The target is a bacterial DUF4325 domain-containing protein.

Target sequence: MALRIYLEKTVGENCSSIDDGIKVLHLISPELVKGASVEVDFKGVNSLLTPFLNACFGELLERFGREVTMTHVVMRNVSDEFLQRVNGYIDRKNEENTKNSDREMLQELFDEDDLTDISL

Starting binder: SPRDNMITATIITLITITIILKIIRKRIAELEAMAPSKKNREEILHLQKKENYFEFKFELHMSDLDWMLN

In silico complex, binder last:
Amino acid sequence: MALRIYLEKTVGENCSSIDDGIKVLHLISPELVKGASVEVDFKGVNSLLTPFLNACFGELLERFGREVTMTHVVMRNVSDEFLQRVNGYIDRKNEENTKNSDREMLQELFDEDDLTDISL
Amino acid sequence: SPRDNMITATIITLITITIILKIIRKRIAELEAMAPSKKNREEILHLQKKENYFEFKFELHMSDLDWMLN
Repeated sequence: MALRIYLEKTVGENCSSIDDGIKVLHLISPELVKGASVEVDFKGVNSLLTPFLNACFGELLERFGREVTMTHVVMRNVSDEFLQRVNGYIDRKNEENTKNSDREMLQELFDEDDLTDISL
Repeated sequence: SPRDNMITATIITLITITIILKIIRKRIAELEAMAPSKKNREEILHLQKKENYFEFKFELHMSDLDWMLN
């Protein structure tokens, strides 16, 4: 039976701060390391803001990747609106990561042109 | 109130990000006006990655504000 984390009981009705996101991250991360799933219960949650999403879901995505996070972190009692906010965050985080990877690739392609600036 | 505190914190965050972006964009413009060099191109790319990150953060916090005010 998967661990169930009740957000309202853990961090209160407003999931809005970095500290609260870190608290929830620290409950989820050990379960994902073990290959287990976690249920995150949104009952009683009235707000869901970027500082929380970034500190919790942003860090889970960085540590475990999108596939593990979306497969093993199961959201329960979540409104359609808040589900869209979480999914929208994940999509925009993925877009930001892709943009940075493209810039790194372009830099590597032009490094030989830059060798002429090195003192020979 | 908790809601008012969240709105205020979000506005402060947006203002902070705006100041950071202004500084980054000013520095990029200064480097672009200098003679080309490998060091300057590498610094411009580094700053553009920071710019993208803070533009991403701005969009997310602006979405929070929009949600709270609707």

Nothing here comes from measurement; every structure and every effect on binding is predicted.

## Design 1: W67F

How would W67F, in the binder's second helix, change the interaction with the target?

Result: It is predicted to weaken it. Tryptophan lies against target S47, L49, E81, F82 and R85 and hydrogen-bonds to E81. Phenylalanine, smaller and lacking the ring NH, keeps only S47, and the binder shifts. Those losses probably explain the drop in this setting. The starting binder remains the incumbent.

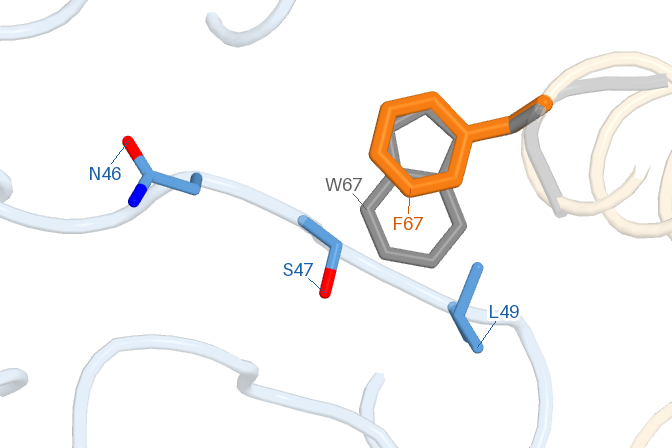
W67F near target N46, S47 and L49, with the old binder overlaid on the new pose (old side chain gray, new orange, target blue). In every panel, a dashed line is a polar contact in that particular model; the text counts only contacts that most of the models share.

## Design 2: S37E

Is S37E, in the binder's loop, likely to hurt the interaction?

Result: No, it is predicted to help. Serine grazes target D117, while glutamate finds no lasting partner. The binder moves, bringing its T16 onto target L120 and its I20 onto target L106 and F110, while its K49 leaves target E104. Repulsion from D117 may prompt the move. This design becomes the incumbent.

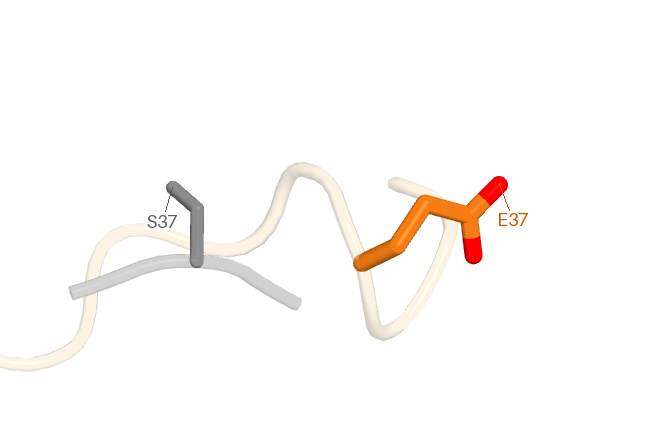
S37E, with the old binder overlaid on the new pose and no target residue close enough to draw.

## Design 3: W67F

What happens to binding when W67F is added to this incumbent?

Result: Predicted binding goes down. Phenylalanine again keeps only target S47, giving up L49, F82, R85 and the hydrogen bond to E81. A new bond from binder S63 to target R85 apparently cannot compensate.

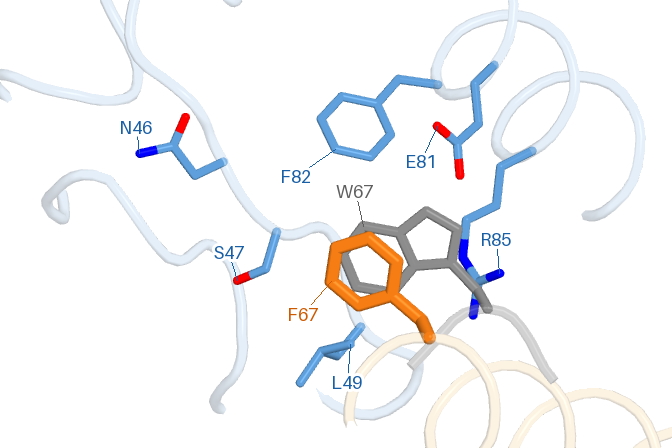
W67F among target S47, L49, E81, F82 and R85.

## Design 4: D64S

Is D64S, in the second helix, harmful or helpful to the complex?

Result: Very harmful, by prediction. Aspartate rests against target L49 and T50, hydrogen-bonds to T50's backbone and side chain, and forms a salt bridge with target R85. With serine, the binder cannot be placed reliably. A short, neutral side chain probably cannot sustain this network.

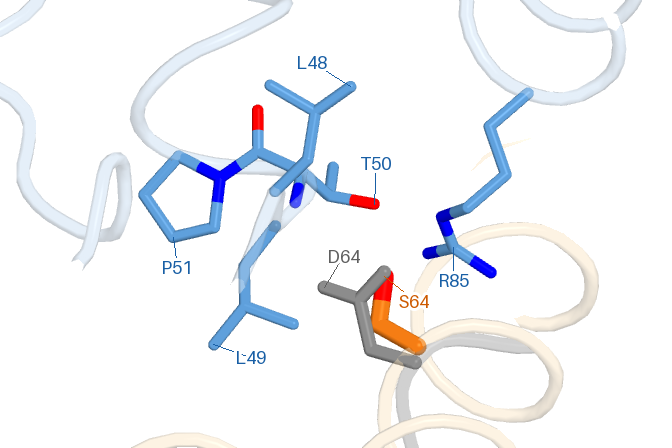
D64S overlaid on the earlier pose, beside target L49, T50 and R85.

## Design 5: S63R

What is the expected effect of S63R, in the second helix?

Result: It is expected to diminish binding sharply. Serine only brushes target R85, and with arginine no dependable binding arrangement emerges. A bulky positive group may repel R85 or crowd its salt bridge with binder D64.

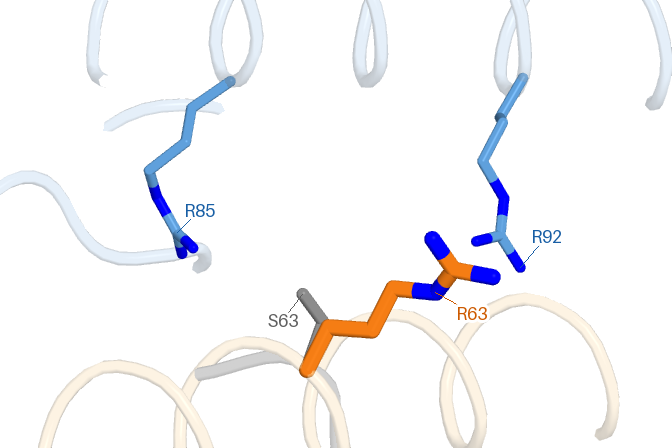
S63R overlaid on the earlier pose, near target R85 and R92.

## Design 6: E59D

With E59D in its second helix, would the binder lose grip?

Result: No, its predicted grip stays about the same. Glutamate forms a salt bridge with target R92, which the shorter aspartate scarcely reaches. The binder shifts, and its R41 pairs with target D111. Either the original bridge matters little or new contacts offset its loss. The incumbent keeps E59.

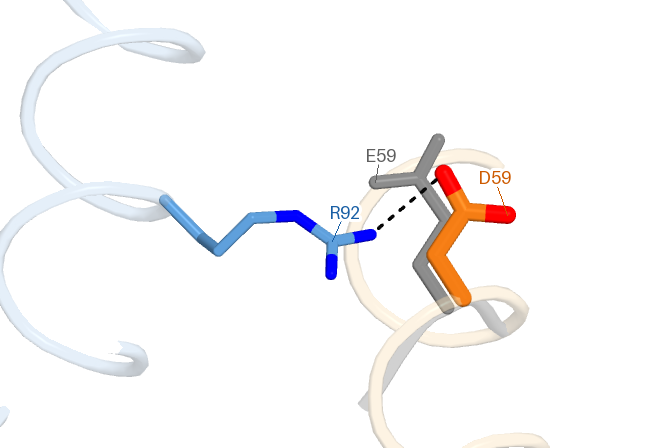
E59D beside target R92, with the old binder overlaid on the new pose.

## Design 7: L47D, E59D, D64L

How would L47D, E59D and D64L, all in the second helix, change the interaction?

Result: They are predicted to weaken it greatly, leaving the binder's placement uncertain. At stake are binder L47's light touch on target L109, E59's bridge to target R92, and D64's bonds to target T50 and R85. E59D alone is neutral, so suspicion falls on the other two, which this design cannot separate.

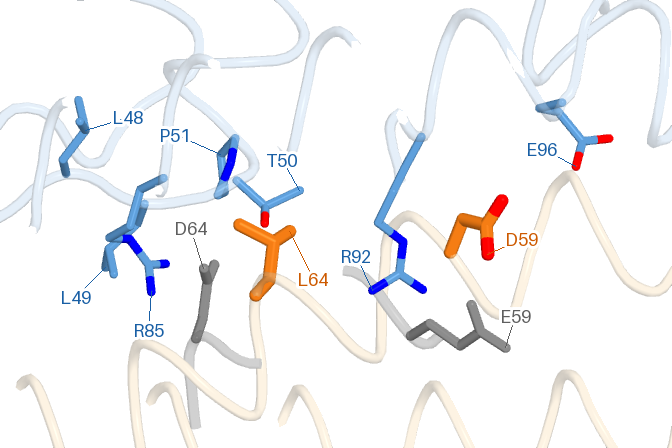
D64L and E59D overlaid on the earlier pose, near target T50, R85 and R92.

## Design 8: F54L

Is F54L, midway along the second helix, likely to hurt the interaction?

Result: Yes, it is predicted to hurt. Phenylalanine nestles against target M105, L106 and L120, whereas leucine holds no persistent contact. The binder shifts, and its T16 and I20 lose contacts too. Leucine is perhaps too small to span this hydrophobic patch.

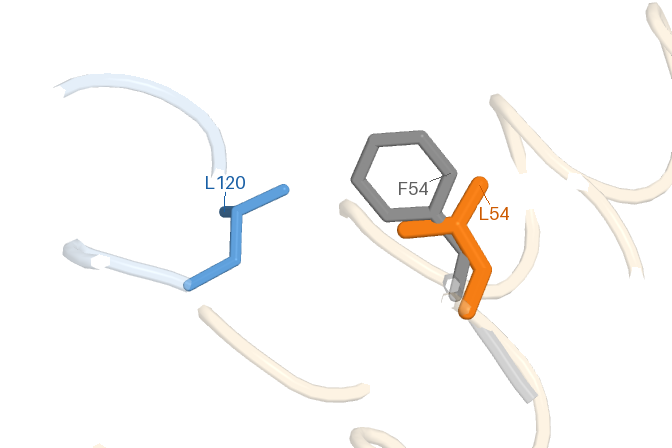
F54L near target L120, with the old binder overlaid on the new pose.

## Design 9: K49E

What happens to binding with K49E, in the second helix?

Result: Predicted binding falls steeply, and no trustworthy pose remains. The incumbent's lysine merely skims target M105, which does not explain the loss. In the starting binder, however, it pairs with target E104, so reversing the charge may bring repulsion.

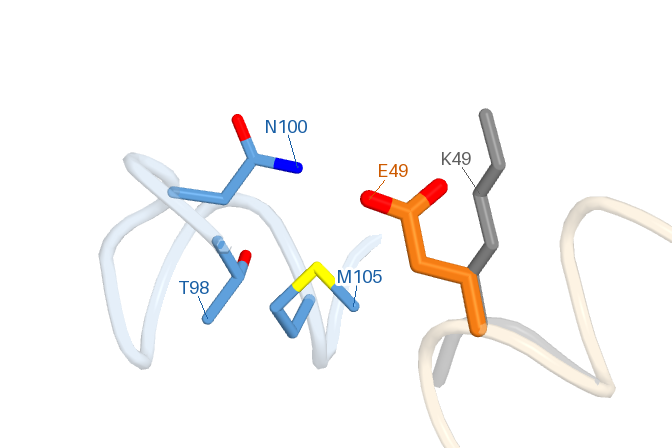
K49E overlaid on the earlier pose, near target T98, N100 and M105.

## Design 10: R27K

Is R27K, in the first helix, harmful or helpful?

Result: Neither; the prediction is roughly neutral. Lysine loses arginine's hydrogen bond to the backbone of target E108 but still leans on target L109. Either long, positive side chain seems adequate, and the incumbent stands.

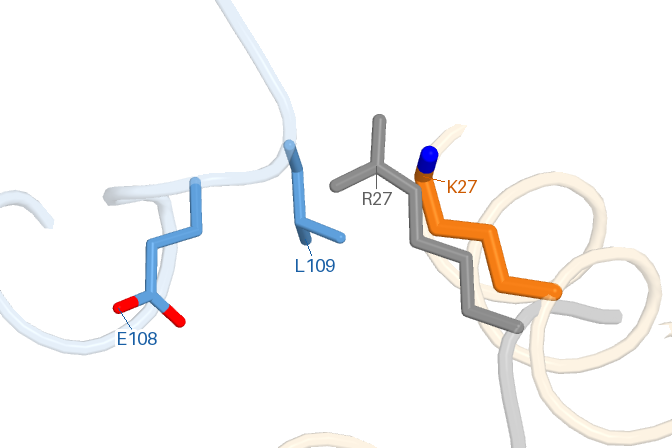
R27K beside target E108 and L109.

## Design 11: L47N

What effect should we expect from L47N, in the second helix?

Result: It is expected to diminish binding severely. Leucine hardly meets target L109, so contacts do not explain why the variant finds no clear placement. Asparagine is polar and a poor helix former, as is the aspartate tried here earlier, so the binder's own fold may suffer.

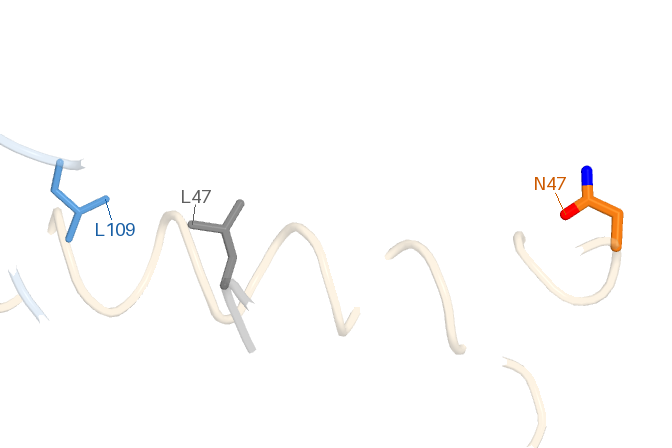
L47N overlaid on the earlier pose, near target L109.

## Design 12: K57Q

Would K57Q, in the second helix, loosen the binder's grip?

Result: No, its predicted grip tightens greatly. Lysine forms a salt bridge with target D102 and bonds to the backbone of target L120. Glutamine instead hydrogen-bonds to target N54. The binder repositions: its T16 and I20 lose contacts, while its L45 settles against target R103 and E104. Removing lysine may free it to sit more favorably. This design becomes the incumbent.

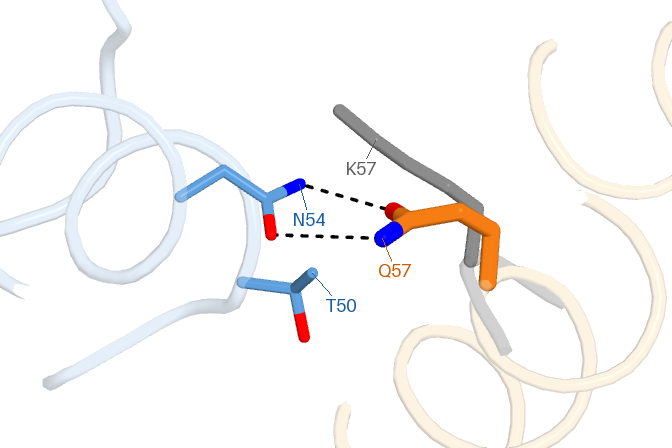
K57Q near target T50 and N54, with the old binder overlaid on the new pose.

## Design 13: F56V, W67F, M68L

How would F56V, W67F and M68L, all in the second helix, change the interaction?

Result: They are predicted to strengthen it. Binder position 56 trades target E95 for R92 and keeps E96, while position 68 stays on target L49. Binder F67 lacks tryptophan's hydrogen bond but this time reaches target E81 and F82 as well as S47, which may make it tolerable. No single edit can take the credit, and all three pass into the incumbent.

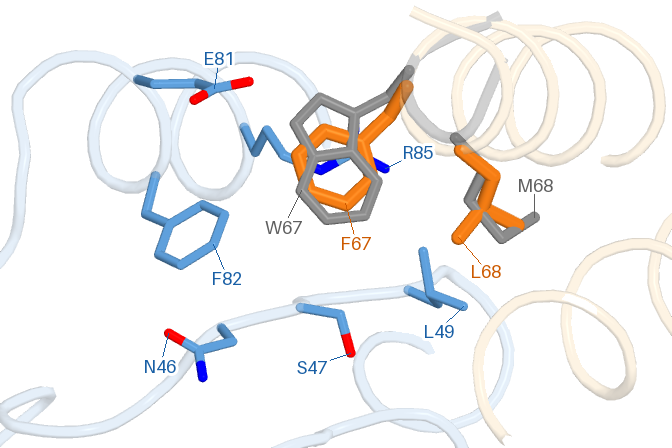
W67F and M68L among target S47, L49, E81 and F82.

## Design 14: E42T, D64H, F67I

Are E42T, D64H and F67I, all in the second helix, likely to hurt?

Result: Yes, predicted binding suffers badly, with no convincing pose. In the incumbent, E42 grazes target Q107, F67 rests on target S47, E81 and F82, and D64 bonds to target T50 and R85. Losing the aspartate is the likeliest cause, though it is not isolated here.

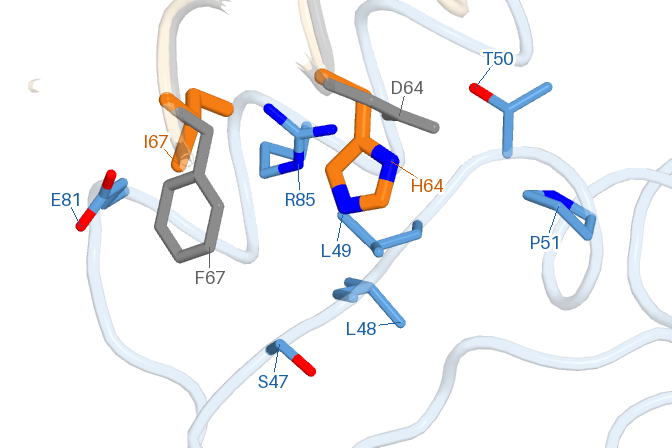
D64H and F67I overlaid on the earlier pose, near target S47, T50, E81 and R85.

## Design 15: D64L

What happens to binding with D64L alone?

Result: Predicted binding drops drastically, and the binder has no reliable placement. Leucine branches much like aspartate, but its side chain can neither hydrogen-bond to target T50 nor pair with target R85. Together with D64S, this points to a need for the carboxylate.

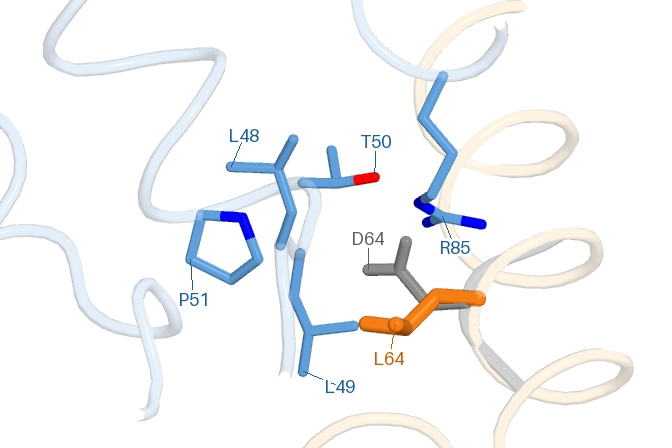
D64L overlaid on the earlier pose, beside target L49, T50 and R85.

## Design 16: Q57S

Is Q57S, in the second helix, harmful or helpful?

Result: Neither; it is computed to be about neutral. Serine gives up the hydrogen bond to target N54 and gains no stable partner. The benefit of K57Q therefore probably comes more from removing lysine than from adding that bond. The incumbent keeps Q57.

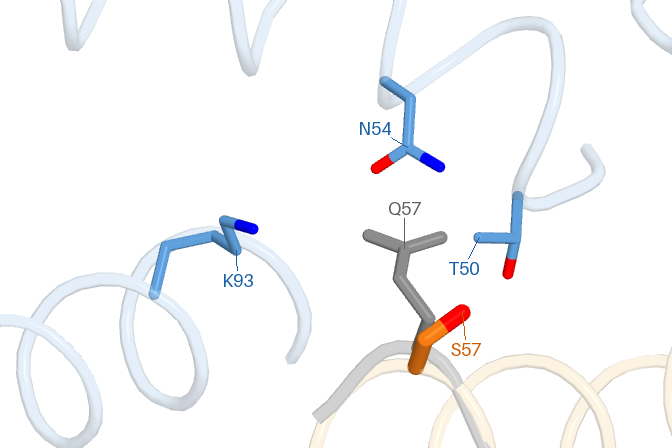
Q57S near target T50, N54 and K93.

## Design 17: F67V

What is the expected effect of F67V, near the end of the second helix?

Result: It is expected to have essentially none. Phenylalanine covers target S47, E81 and F82, while valine only brushes target E81 and R85. The contacts do not explain this tolerance; position 67 may matter less than in the designs carrying K57. The incumbent keeps F67.

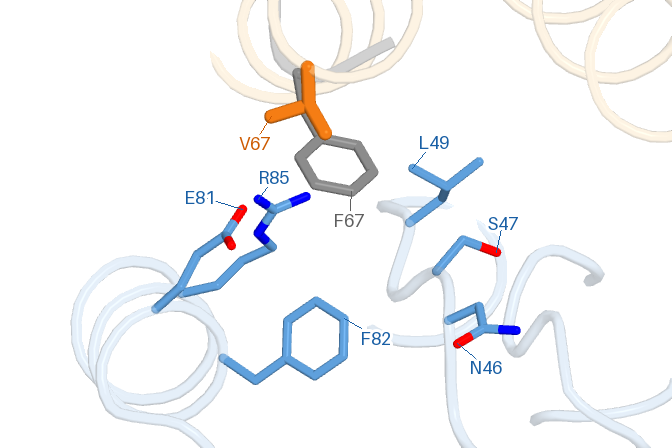
F67V among target S47, E81, F82 and R85.

## What this target wants

The best overall is design 13, which carries S37E, F56V, K57Q, W67F and M68L. It is predicted to bind far better than the starting binder, through a confidently modelled interface.

Final binder: SPRDNMITATIITLITITIILKIIRKRIAELEAMAPEKKNREEILHLQKKENYFEVQFELHMSDLDFLLN

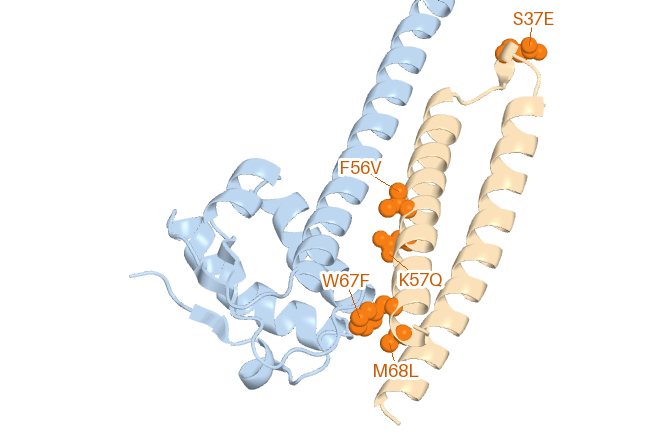
The final complex, with the target pale blue, the binder pale orange and side chains that differ from the start as orange spheres.

Above all, the predictions favor aspartate at binder position 64, bonded to target T50 and R85. Around it sit hydrophobic side chains: binder M6 and L68 on target L49, and binder L60 on target T50, Y89 and R92. Farther along, they favor lysine at binder position 49, opposite target E104. They also prefer a neutral polar residue to lysine at binder position 57, and glutamate to serine at 37.

In the binder, the predictions argue against replacing D64, and against arginine at 63, glutamate at 49 or asparagine at 47. The value of aromatic bulk seems to depend on the pose. Binder F54 and W67 are favored while K57 is present, yet in the best design either phenylalanine or valine serves at 67.